The surface this antibody covers is a mixed one: a mostly helical face of the target where exposed greasy side chains sit among several acidic ones, with a loop beside it. The target is the acyl carrier protein of an unclassified Pseudomonas, a small protein that ferries growing acyl chains between enzymes. Everything described here, the structures and the outcomes alike, was computed, not measured; each verdict reflects how favorably a model judged the interface, and whether any of these antibodies really binds is unknown.

Target sequence: MADIRDIVVKAIVDAAVPNAGSLRDDVSLTDQGVDSLGVFTVVMNIQDACEIEIPDGDLDRLKTINDFVEYLTGRLA

Starting antibody, heavy chain then light chain: VH: EVQLVESGGGLVQPGGSLRLSCAASGFTYDDNNIHWVRQAPGKGLEWVAYIYPGGGYTYYADSVKGRFTISADTSKNTAYLQMNSLRAEDTAVYYCARDDISWSLGSAFLLYWGQGTLVTVSS VL: DIQMTQSPSSLSASVGDRVTITCRASQSAKRPLAWYQQKPGKAPKLLIYSVSTLHSGVPSRFSGSRSGTDFTLTISSLQPEDFATYYCQQLYGHLLTFGQGTKVEIK

Predicted complex (target, then binder):
């Protein structure tokens, strides 16, 4: 199975988010300056890479890289 | 009622500069991205730039990088496009537009558009 | 580079015809797509977002669909007010990309 963190980081890099290589794993994307279109694109990239749909209710809790990694670990197990 | 009104268009010589304004009403800039989209006479739509006023982030199409600067004054609910080193191919109607995102439907789109301001770059 | 290939570039049709316009995305088919209508001298107007969802006030004769990387706008019975240019649009990263447009003309 692919490294889940690598999937999340690649989704962020592919979204051309400013400072993608220096984002902290434990700080929310929006607190690190990622705008709503950036976050939206990261989510779309993750859904494509994992071939899943992330319901809106789950998205409300996904603020940080660590949140995405934990969530996807559960969804892909 | 959401409204966007562009101004500042006109005739300018190649190499010149012009500043466009996009005045907004019916919403506050701090939560929405403002885009500039242009359309050369008889041609299709071309996205130019957007600004996220809340975070100060700006993004540009490759065709305008280094020549155009987008900015916003949230106290005036106004976005600006400073256009420098203008070329004939920059001749177009310039629209400002506000995006919207539907998370439940996984969609991002340009919902509100101004009526456009014409920029003509000609000797 | 993200590209949207829209076809046809123009078409001629009569009132009452069924009209179909296609956009092909160079990226994953799972990305959402929007359709816009533009009349001469006017700003574009949103018709459809999220591939198939009609924006408020858009007549039910408009519909959108997807098959793989091909996205389709259909007008089931063309009306006089539908003669316009139509554009598809996707967002990828921070980049918005429009198709080249399809001009629908009266014959």
């Amino acid at each position: 199975m692919a490294d889940i963190r690598d999937i999340v980081v690649k989704a962020i890099v592919d979204a051309a988010v400013p400072n993608a290589g220096s984002l902290r794993d434990d700080v929310s994307l929006t607190d690190q300056g990622v705008d709503s279109l950036g976050v939206f694109t990261v989510v779309m990239n993750i859904q494509d890479a994992c071939e899943i749909e992330i319901p809106d209710g789950d998205l409300d809790r996904l603020k940080t890289i660590n949140d995405f990694v934990e969530y996807l670990t559960g969804r892909l197990a | 009622e959401v409204q966007l009104v562009e101004s500042g268009g006109g005739l300018v010589q190649p190499g010149g500069s012009l500043r466009l304004s996009c005045a907004a009403s019916g919403f506050t800039y701090d939560d929405n991205n403002i885009h500039w989209v242009r359309q050369a006479p008889g041609k299709g739509l071309e996205w130019v730039a957007y600004i996220y006023p809340g975070g100060g982030y700006t993004y540009y199409a490759d065709s305008v990088k280094g020549r155009f600067t987008i900015s916003a004054d949230t106290s005036k609910n106004t976005a600006y496009l400073q256009m420098n080193s203008l070329r004939a191919e920059d001749t177009a109607v310039y629209y400002c537009a506000r995006d919207d995102i539907s998370w439940s439907l996984g969609s991002a789109f340009l919902l509100y558009w101004g009526q456009g301001t014409l920029v003509t770059v000609s000797s | 580079d993200i590209q949207m290939t829209q076809s046809p570039s123009s078409l001629s049709a009569s009132v009452g015809d069924r009209v179909t316009i296609t956009c092909r995305a160079s990226q994953s088919a799972k990305r959402p797509l929007a359709w816009y209508q533009q009349k001469p001298g006017k700003a574009p107007k949103l018709l459809i977002y999220s591939v198939s969802t009609l924006h408020s006030g858009v007549p039910s004769r408009f519909s959108g669909s997807r098959s793989g990387t091909d996205f389709t706008l259909t007008i089931s019975s063309l009306q006089p007010e539908d003669f316009a240019t139509y554009y598809c649009q996707q967002l990828y990263g921070h980049l918005l990309t429009f198709g080249q447009g399809t001009k629908v003309e009266i014959k």

Residues were numbered sequentially along each chain. In the starting model, the greasy center of the site was the target's L37 and F40, met by heavy-chain I101 and light-chain L91. Heavy-chain N33 and Y50 hydrogen-bonded to the target's D35, and light-chain R31 formed a salt bridge with its D48.

The first design carried Y to F at position 57 and G to P at position 106 of the heavy chain, with R to L at position 31 of the light chain. Its engagement with the target likely faded, so the starting antibody remained the best design so far. Y57, in CDR-H2, had rested against the target's P18 and G33 and hydrogen-bonded to the backbone of Q32. G106, in CDR-H3, had only grazed F40, while R31, in CDR-L1, had reached M44, N45 and D48. The new contacts could not be modelled reliably. Leucine cannot form R31's salt bridge, which may have mattered, but three simultaneous substitutions leave the cause open.

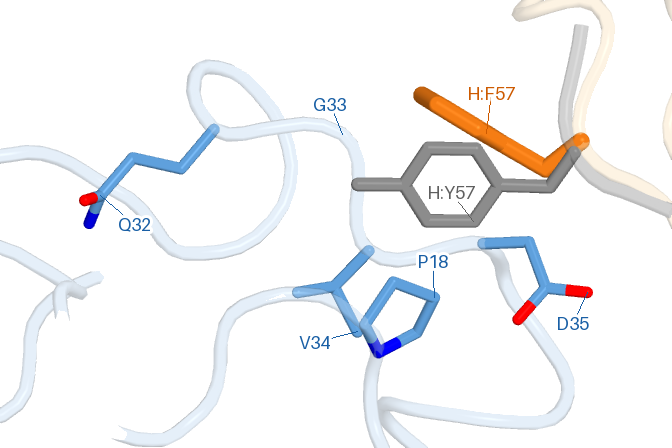
Heavy-chain Y to F at position 57, laid onto the earlier design's pose, with the old side chain in gray, the new one in orange and the target's P18, Q32, G33, V34 and D35 in blue. These views use one predicted model apiece and draw its polar contacts as dashes; the discussion ignores those that don't recur across predictions.

The next design changed only the light chain: R to A at position 31, L to Y at position 91 and G to K at position 93. The interface was predicted to be about as stable as before, and nothing was carried forward. A31 merely grazed M44, giving up the salt bridge with D48. In CDR-L3, Y91 kept L37 and F40, added M44, and hydrogen-bonded to T41 and the backbone of L37. K93 made only glancing contacts, where G93's backbone had hydrogen-bonded to T41. Heavy-chain I101 and W103 also lost their contacts with F40. The larger, more polar Y91 may have offset some of these losses.

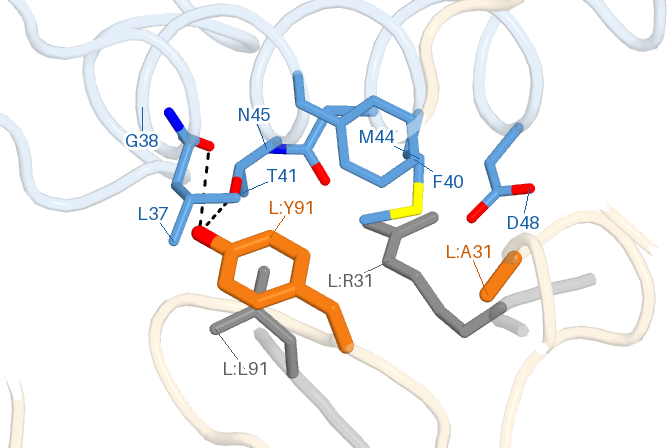
Light-chain L to Y at position 91 and R to A at position 31, near the target's L37, G38, F40, T41, M44, N45 and D48.

Then came G to N at position 55 and G to P at position 106 of the heavy chain, with G to S at position 93 of the light chain. Together they produced no predicted shift in binding, and the starting antibody stayed in place. G55, in CDR-H2, had no steady contact to lose, and G106 had only a light touch on F40. The backbone hydrogen bond from G93 to T41 was the one firm contact at stake, and its fate was unclear because the variant could not be placed with confidence. The contacts therefore do not explain the result.

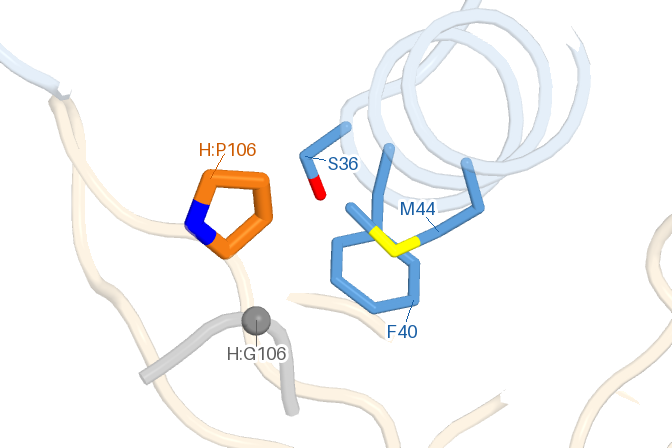
Heavy-chain G to P at position 106, laid onto the earlier design's pose, near the target's S36, F40 and M44.

The following design paired W to Y at heavy-chain position 103 with Y to R at light-chain position 92. Its predicted affinity for the target was maintained, which left the best design so far unchanged. W103, in CDR-H3, had lain against V39 and F40, whereas Y92, in CDR-L3, had no steady contact. The new arrangement was too uncertain to read. Tyrosine is also aromatic, so it may have preserved part of the tryptophan's role.

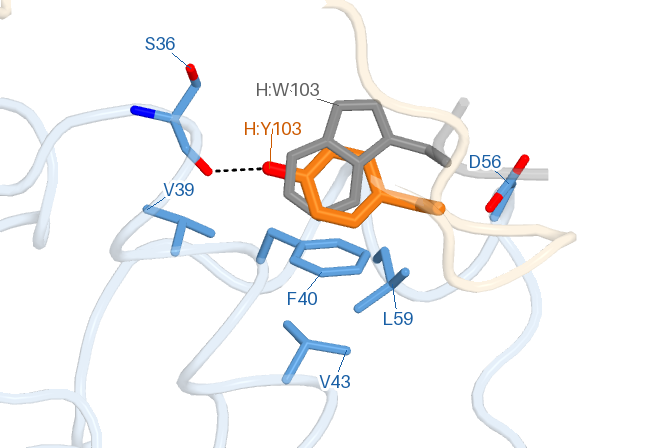
Heavy-chain W to Y at position 103, near the target's S36, V39, F40, V43, D56 and L59.

Three CDR-H3 substitutions followed: D to W at position 99, S to K at position 104 and A to V at position 108, all in the heavy chain. The binder's hold on the target was predicted to be unchanged, and none was kept. D99 had rested against L37 and A108 against F40, while the backbone of S104 had hydrogen-bonded to D56. The replacements' contacts could not be resolved. Tryptophan and valine are at least hydrophobic, in keeping with the greasy residues they faced, which may be why nothing was lost.

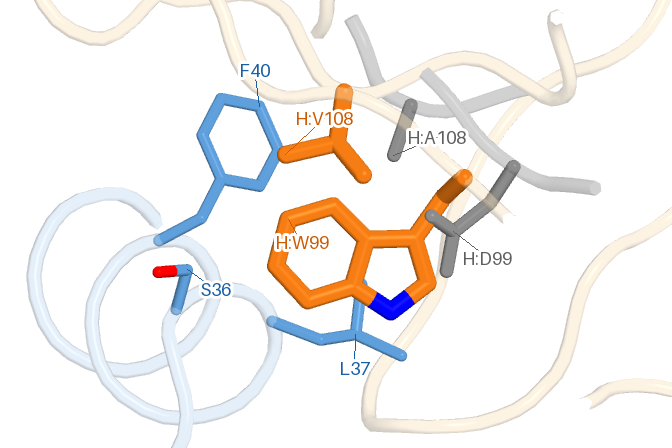
Heavy-chain A to V at position 108 and D to W at position 99, near the target's S36, L37 and F40.

The next combination was Y to G at position 57 and A to D at position 108 of the heavy chain, with L to F at position 91 of the light chain. Engagement with the target likely remained steady, so the starting antibody was retained. G57 kept only a faint touch on P18, losing the contact with G33 and the hydrogen bond to the backbone of Q32. D108 still lay against F40, and F91 still covered L37 and F40. Heavy-chain I101 lost both of those target residues, and W103 lost F40. The bulky, hydrophobic F91 may have helped compensate.

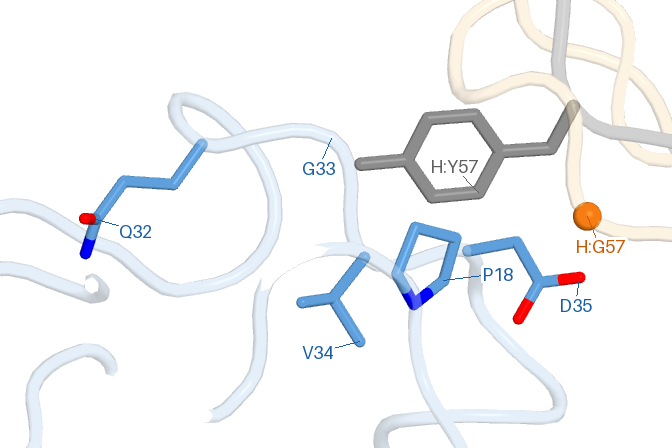
Heavy-chain Y to G at position 57, near the target's P18, Q32, G33, V34 and D35.

Another design brought together Y to W at heavy-chain position 50, S to E at light-chain position 28 and Y to G at light-chain position 92. The resulting interface was plausibly less stable, by the model's reckoning, and the best design so far did not change. Y50, in CDR-H2, had hydrogen-bonded to D35 and rested against L37. S28, in CDR-L1, had brushed D48, and Y92 had no steady contact. No dependable new contacts could be read. Placing the negative E28 near the negative D48 may have been unfavorable, though W50 could equally have contributed.

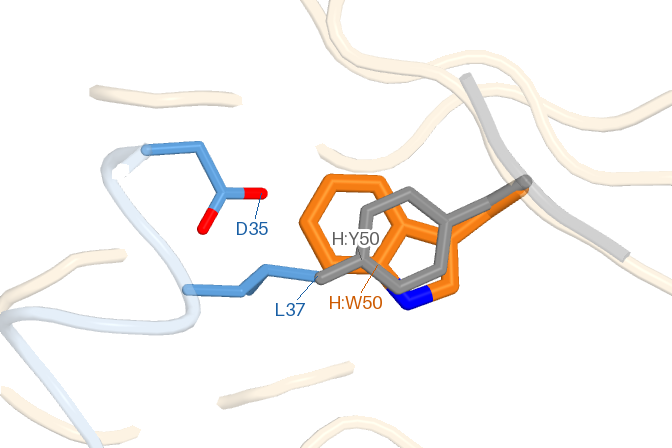
Heavy-chain Y to W at position 50, laid onto the earlier design's pose, near the target's D35 and L37.

Next, G to M at heavy-chain position 106 was joined by A to S at position 29 and H to Q at position 94 of the light chain. This set gave a large predicted improvement in binding, and all three substitutions were carried forward. M106 now lay against F40, V43 and M44, where G106 had barely reached F40. Q94 hydrogen-bonded to D35 and rested against G38, replacing H94's light touches on A15 and A16. S29, like A29, had no steady contact, and G93 lost its backbone hydrogen bond to T41. A long hydrophobic side chain suits the greasy patch facing position 106, a likely contributor that was not tested alone.

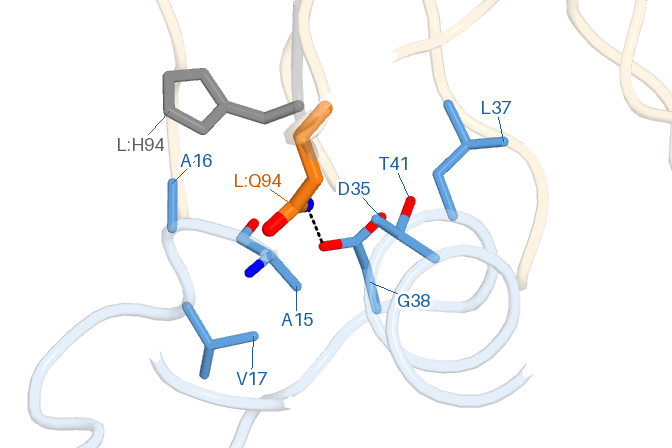
Light-chain H to Q at position 94, near the target's A15, A16, V17, D35, L37, G38 and T41.

On that new background came Y to R at position 59 and D to Y at position 99 of the heavy chain, with G to A at position 93 of the light chain. Predicted affinity for the target decreased, and the three were dropped. R59, in CDR-H2, skimmed A15 and A16 but no longer P18 or D35. Y99 kept L37, and A93 made only slight contacts, much as G93 had. Elsewhere, Q94 exchanged D35 for the backbone of A15, and I101 lost L37. Despite its positive charge, R59 did not engage the acidic D35; the contacts do not single out one cause.

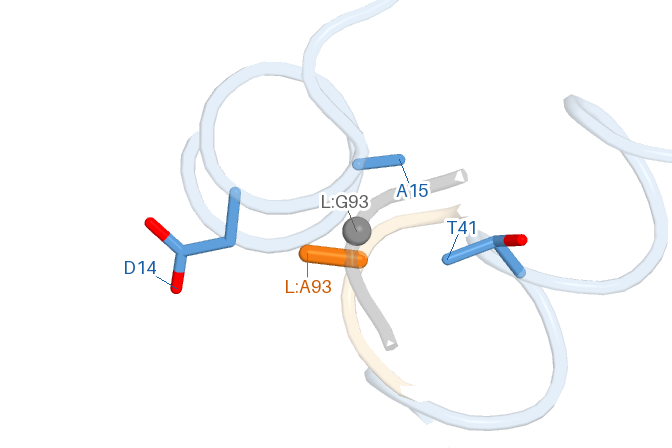
Light-chain G to A at position 93, near the target's D14, A15 and T41.

Three heavy-chain substitutions were then combined: N to Y at position 33, Y to F at position 52 and Y to F at position 59. The binder's hold on the target was predicted to be weaker, so none was retained. Y33, in CDR-H1, kept N33's hydrogen bond to D35 and added contacts with S36 and L37. F52, however, lost Y52's contact with D35, and F59 no longer touched P18. D99 also lost L37, and I101 lost S36. Removing two tyrosine hydroxyls near an acidic residue may have cost more than Y33 gained.

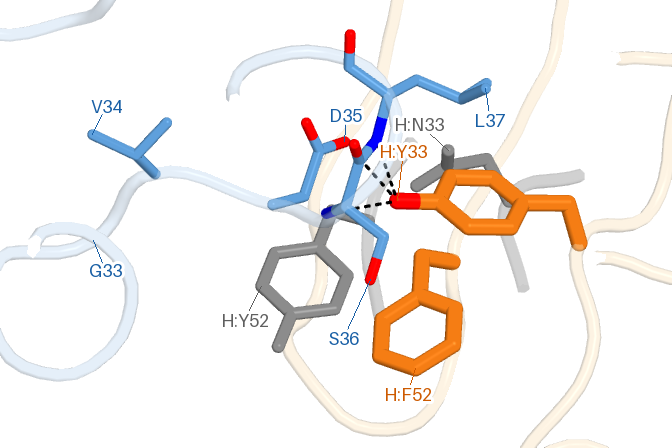
Heavy-chain N to Y at position 33 and Y to F at position 52, near the target's G33, V34, D35, S36 and L37.

The next design had I to T at position 101 and S to Y at position 104 of the heavy chain, with K to R at position 30 of the light chain. Engagement with the target likely faded, and the best design so far stood. T101 kept S36 and L37 but lost F40. Y104 lay against L59 and D60, while R30 skimmed Q47, E53 and D56. Y57 gained hydrogen bonds to D35 and its backbone, but Q94 lost its own to D35. Threonine is smaller and more polar than isoleucine, a plausible reason for the poorer fit against F40.

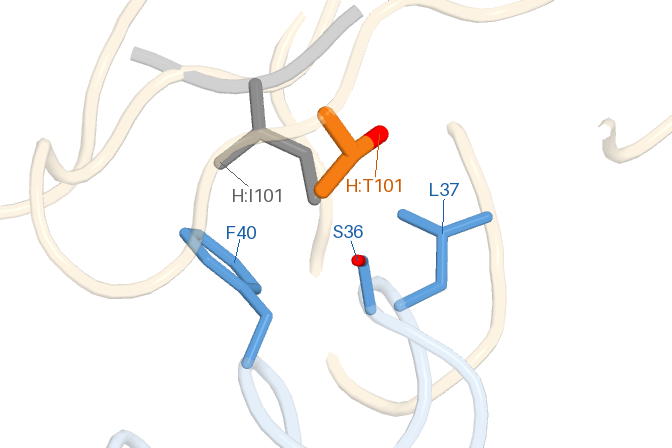
Heavy-chain I to T at position 101, near the target's S36, L37 and F40.

A two-part design followed, with G to D at heavy-chain position 54 and G to S at light-chain position 93. The interface was plausibly less stable in the model, and neither substitution was kept. D54, in CDR-H2, had no steady contact, just as G54 had none. S93 gained a hydrogen bond to the backbone of D14, where G93 had made only passing contacts. Against that, N33 lost its hydrogen bond to D35 and D99 lost L37. Those losses away from the changed residues may have outweighed the gain.

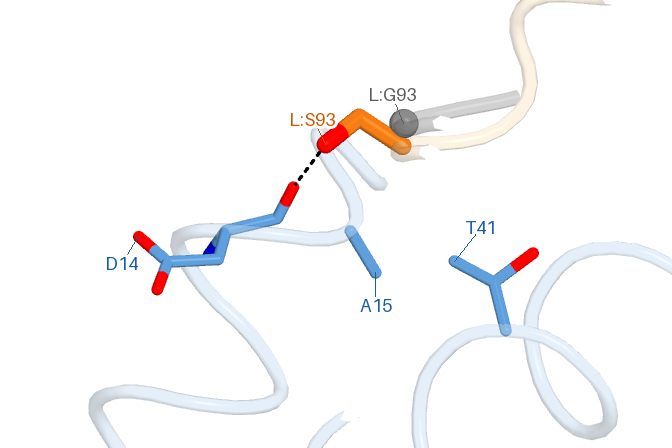
Light-chain G to S at position 93, near the target's D14, A15 and T41.

The same light-chain substitution, G to S at position 93, was next paired with G to T at heavy-chain position 55. The pair brought a predicted decline in binding and went no further. T55 merely skimmed G33, and this time S93 made only light contacts with D14 and T41. Y57 gained a hydrogen bond to the backbone of A16 but lost G33, and Q94 lost its hydrogen bond to D35. Light-chain P32 and L91 gained contacts with F40 and L37, respectively. With gains and losses this mixed, the contacts do not settle the cause.

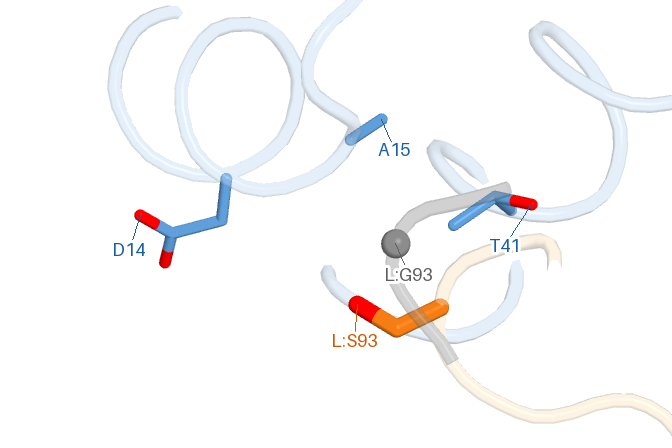
Light-chain G to S at position 93, in the design that also changed heavy-chain position 55, near the target's D14, A15 and T41.

Then came three heavy-chain substitutions: Y to S at position 50, Y to R at position 59 and A to D at position 108. Predicted affinity for the target decreased sharply, and all three were discarded. Y50 had hydrogen-bonded to D35 and rested against L37, Y59 had touched A16, P18 and D35 lightly, and A108 had lain against F40. The variant's own contacts could not be established. Serine is much smaller than tyrosine and offers little to cover L37, which may be part of the loss.

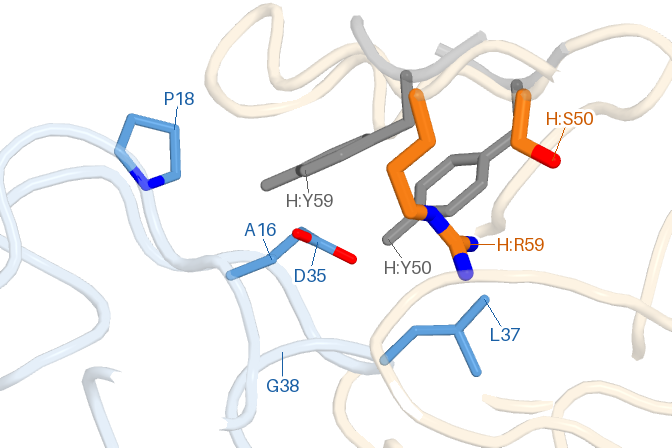
Heavy-chain Y to R at position 59 and Y to S at position 50, laid onto the earlier design's pose, near the target's A16, P18, D35, L37 and G38.

Two neighboring CDR-H3 residues changed next: D to L at position 99 and D to E at position 100, both in the heavy chain. The binder's hold on the target was predicted to be stronger, and both substitutions were carried forward. L99 rested against L37, as D99 had, and E100 had no steady contact, like D100. Y59 gained a hydrogen bond to the backbone of A16, W103 gained S36 and L91 gained L37, although N33 and Q94 lost their hydrogen bonds to D35. Leucine is a better chemical match for L37 than a charged aspartate, a likely but unisolated reason.

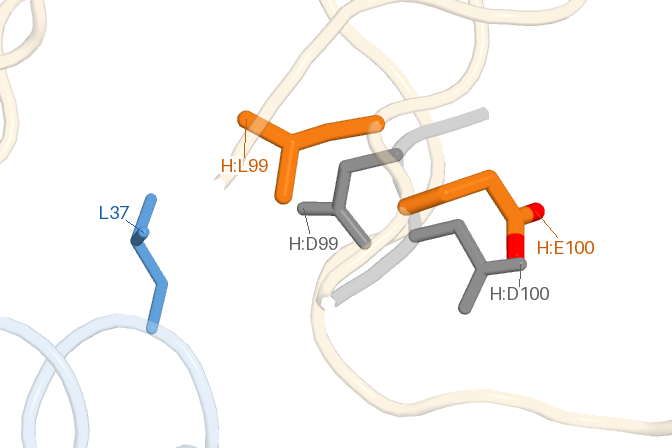
Heavy-chain D to L at position 99 and D to E at position 100, near the target's L37.

The next design joined Y to S at position 52, I to D at position 101 and A to W at position 108, all in the heavy chain. Engagement with the target likely faded by a wide margin, and the best design so far was unchanged. S52 only brushed D35, and D101 lost I101's contacts with S36 and F40. W108 still lay against F40, but the whole binder shifted, and W103 lost F40 while M106 lost V43. A charged aspartate is poorly suited to the greasy spot isoleucine had filled, a probable contributor.

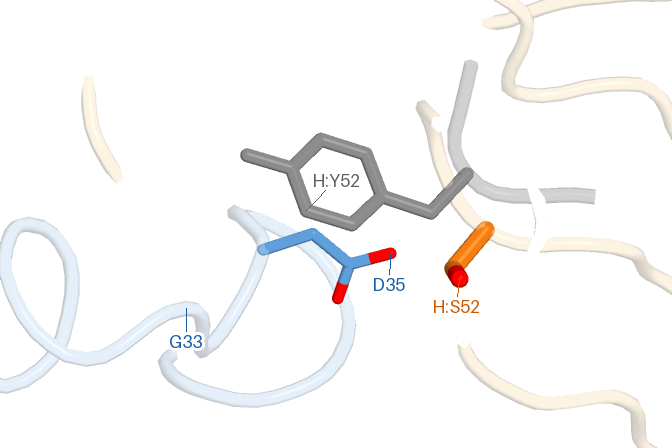
Heavy-chain Y to S at position 52, near the target's G33 and D35.

Another set combined Y to S at position 29 and G to D at position 54 of the heavy chain with G to S at position 93 of the light chain. The interface was plausibly more stable, according to the model, and all three substitutions were carried forward. Neither S29, in CDR-H1, nor D54 had a steady contact. S93 hydrogen-bonded to the backbone of D14, replacing the backbone hydrogen bond from G93 to T41. Y59 came to rest against A16, and Q94 against G38. The G54 and G93 substitutions had fared worse together on an earlier background, so the benefit cannot be assigned to them alone.

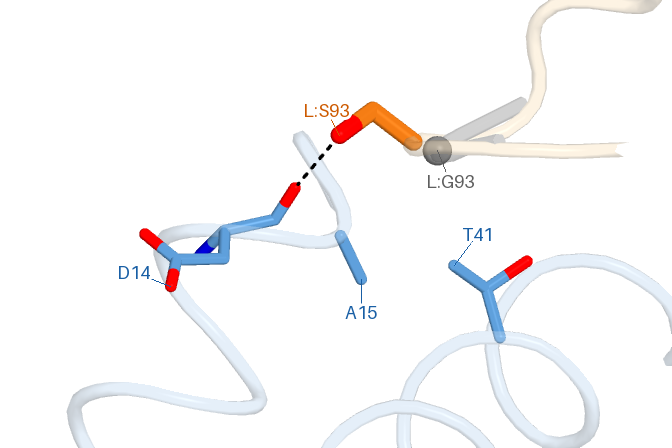
Light-chain G to S at position 93, in the design that also changed heavy-chain positions 29 and 54, near the target's D14, A15 and T41.

The last design put Y to R at position 50, Y to F at position 52 and A to F at position 108 into the heavy chain. It showed a predicted decline in binding, so none was kept. R50 made a salt bridge with D35 and kept L37, F52 still rested against D35, and F108 still covered F40. Y57 even gained G33. Q94, however, lost L37 and G38. Since the altered positions kept most of their contacts, the contacts only partly explain the result.

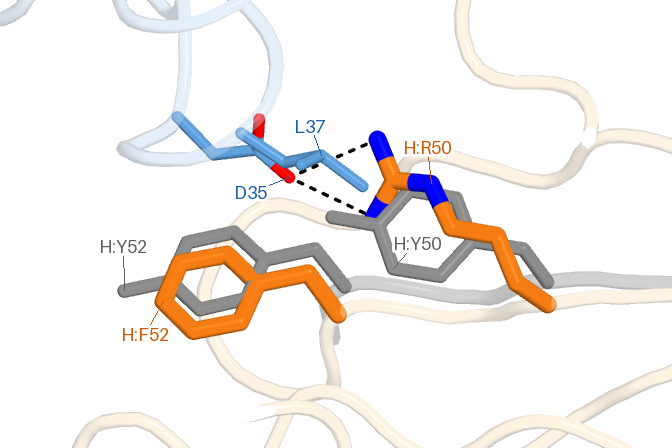
Heavy-chain Y to R at position 50 and Y to F at position 52, near the target's D35 and L37.

The overall best was therefore the design that added S29 and D54 in the heavy chain and S93 in the light chain to the earlier gains: heavy-chain L99, E100 and M106, and light-chain S29 and Q94. It was predicted to bind far better than the starting antibody, with moderate confidence in its modelled interface.

Final antibody, heavy chain then light chain: VH: EVQLVESGGGLVQPGGSLRLSCAASGFTSDDNNIHWVRQAPGKGLEWVAYIYPDGGYTYYADSVKGRFTISADTSKNTAYLQMNSLRAEDTAVYYCARLEISWSLMSAFLLYWGQGTLVTVSS VL: DIQMTQSPSSLSASVGDRVTITCRASQSSKRPLAWYQQKPGKAPKLLIYSVSTLHSGVPSRFSGSRSGTDFTLTISSLQPEDFATYYCQQLYSQLLTFGQGTKVEIK

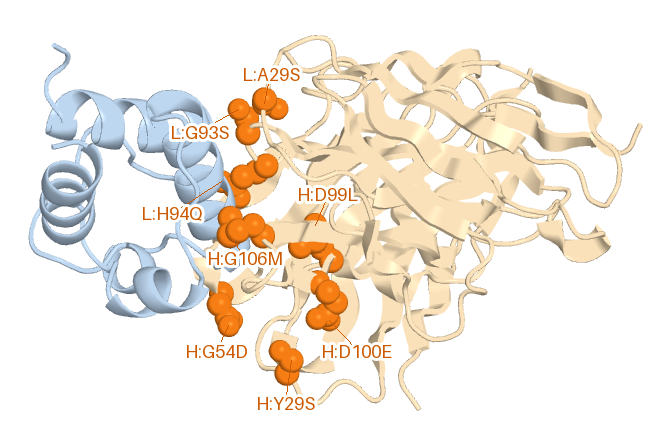
The whole final complex, with the target in pale blue, the binder in pale orange, and the side chains that differ from the starting antibody as orange spheres.

What the predictions favored for this target was a hydrophobic center framed by polar contacts. Around L37 and F40, heavy-chain positions 99, 101 and 106 appeared to want greasy side chains: leucine, isoleucine and methionine. Threonine or aspartate at 101 accompanied losses, and proline at 106 never brought a gain. Aromatic residues served at light-chain 91 as well as leucine did, and small alanine at heavy-chain 108 was never improved upon.

Near D35, tyrosines at heavy-chain positions 50 and 52 were the safest choice, since every replacement tried came in a design that fared worse. The same held for Y59 beside A16. Light-chain Q94 offered flexible polar contacts, and S93 could reach the backbone of D14, though serine there had mixed results. R31 suited the acidic D48, yet one design without it held steady.

The predictions gave reason to avoid shrinking the tyrosines, placing a charge at position 101, or trusting opposite charge alone: R50 formed a salt bridge with D35 in a design that still lost ground. Because every design combined substitutions, these remain leanings to be tested one change at a time.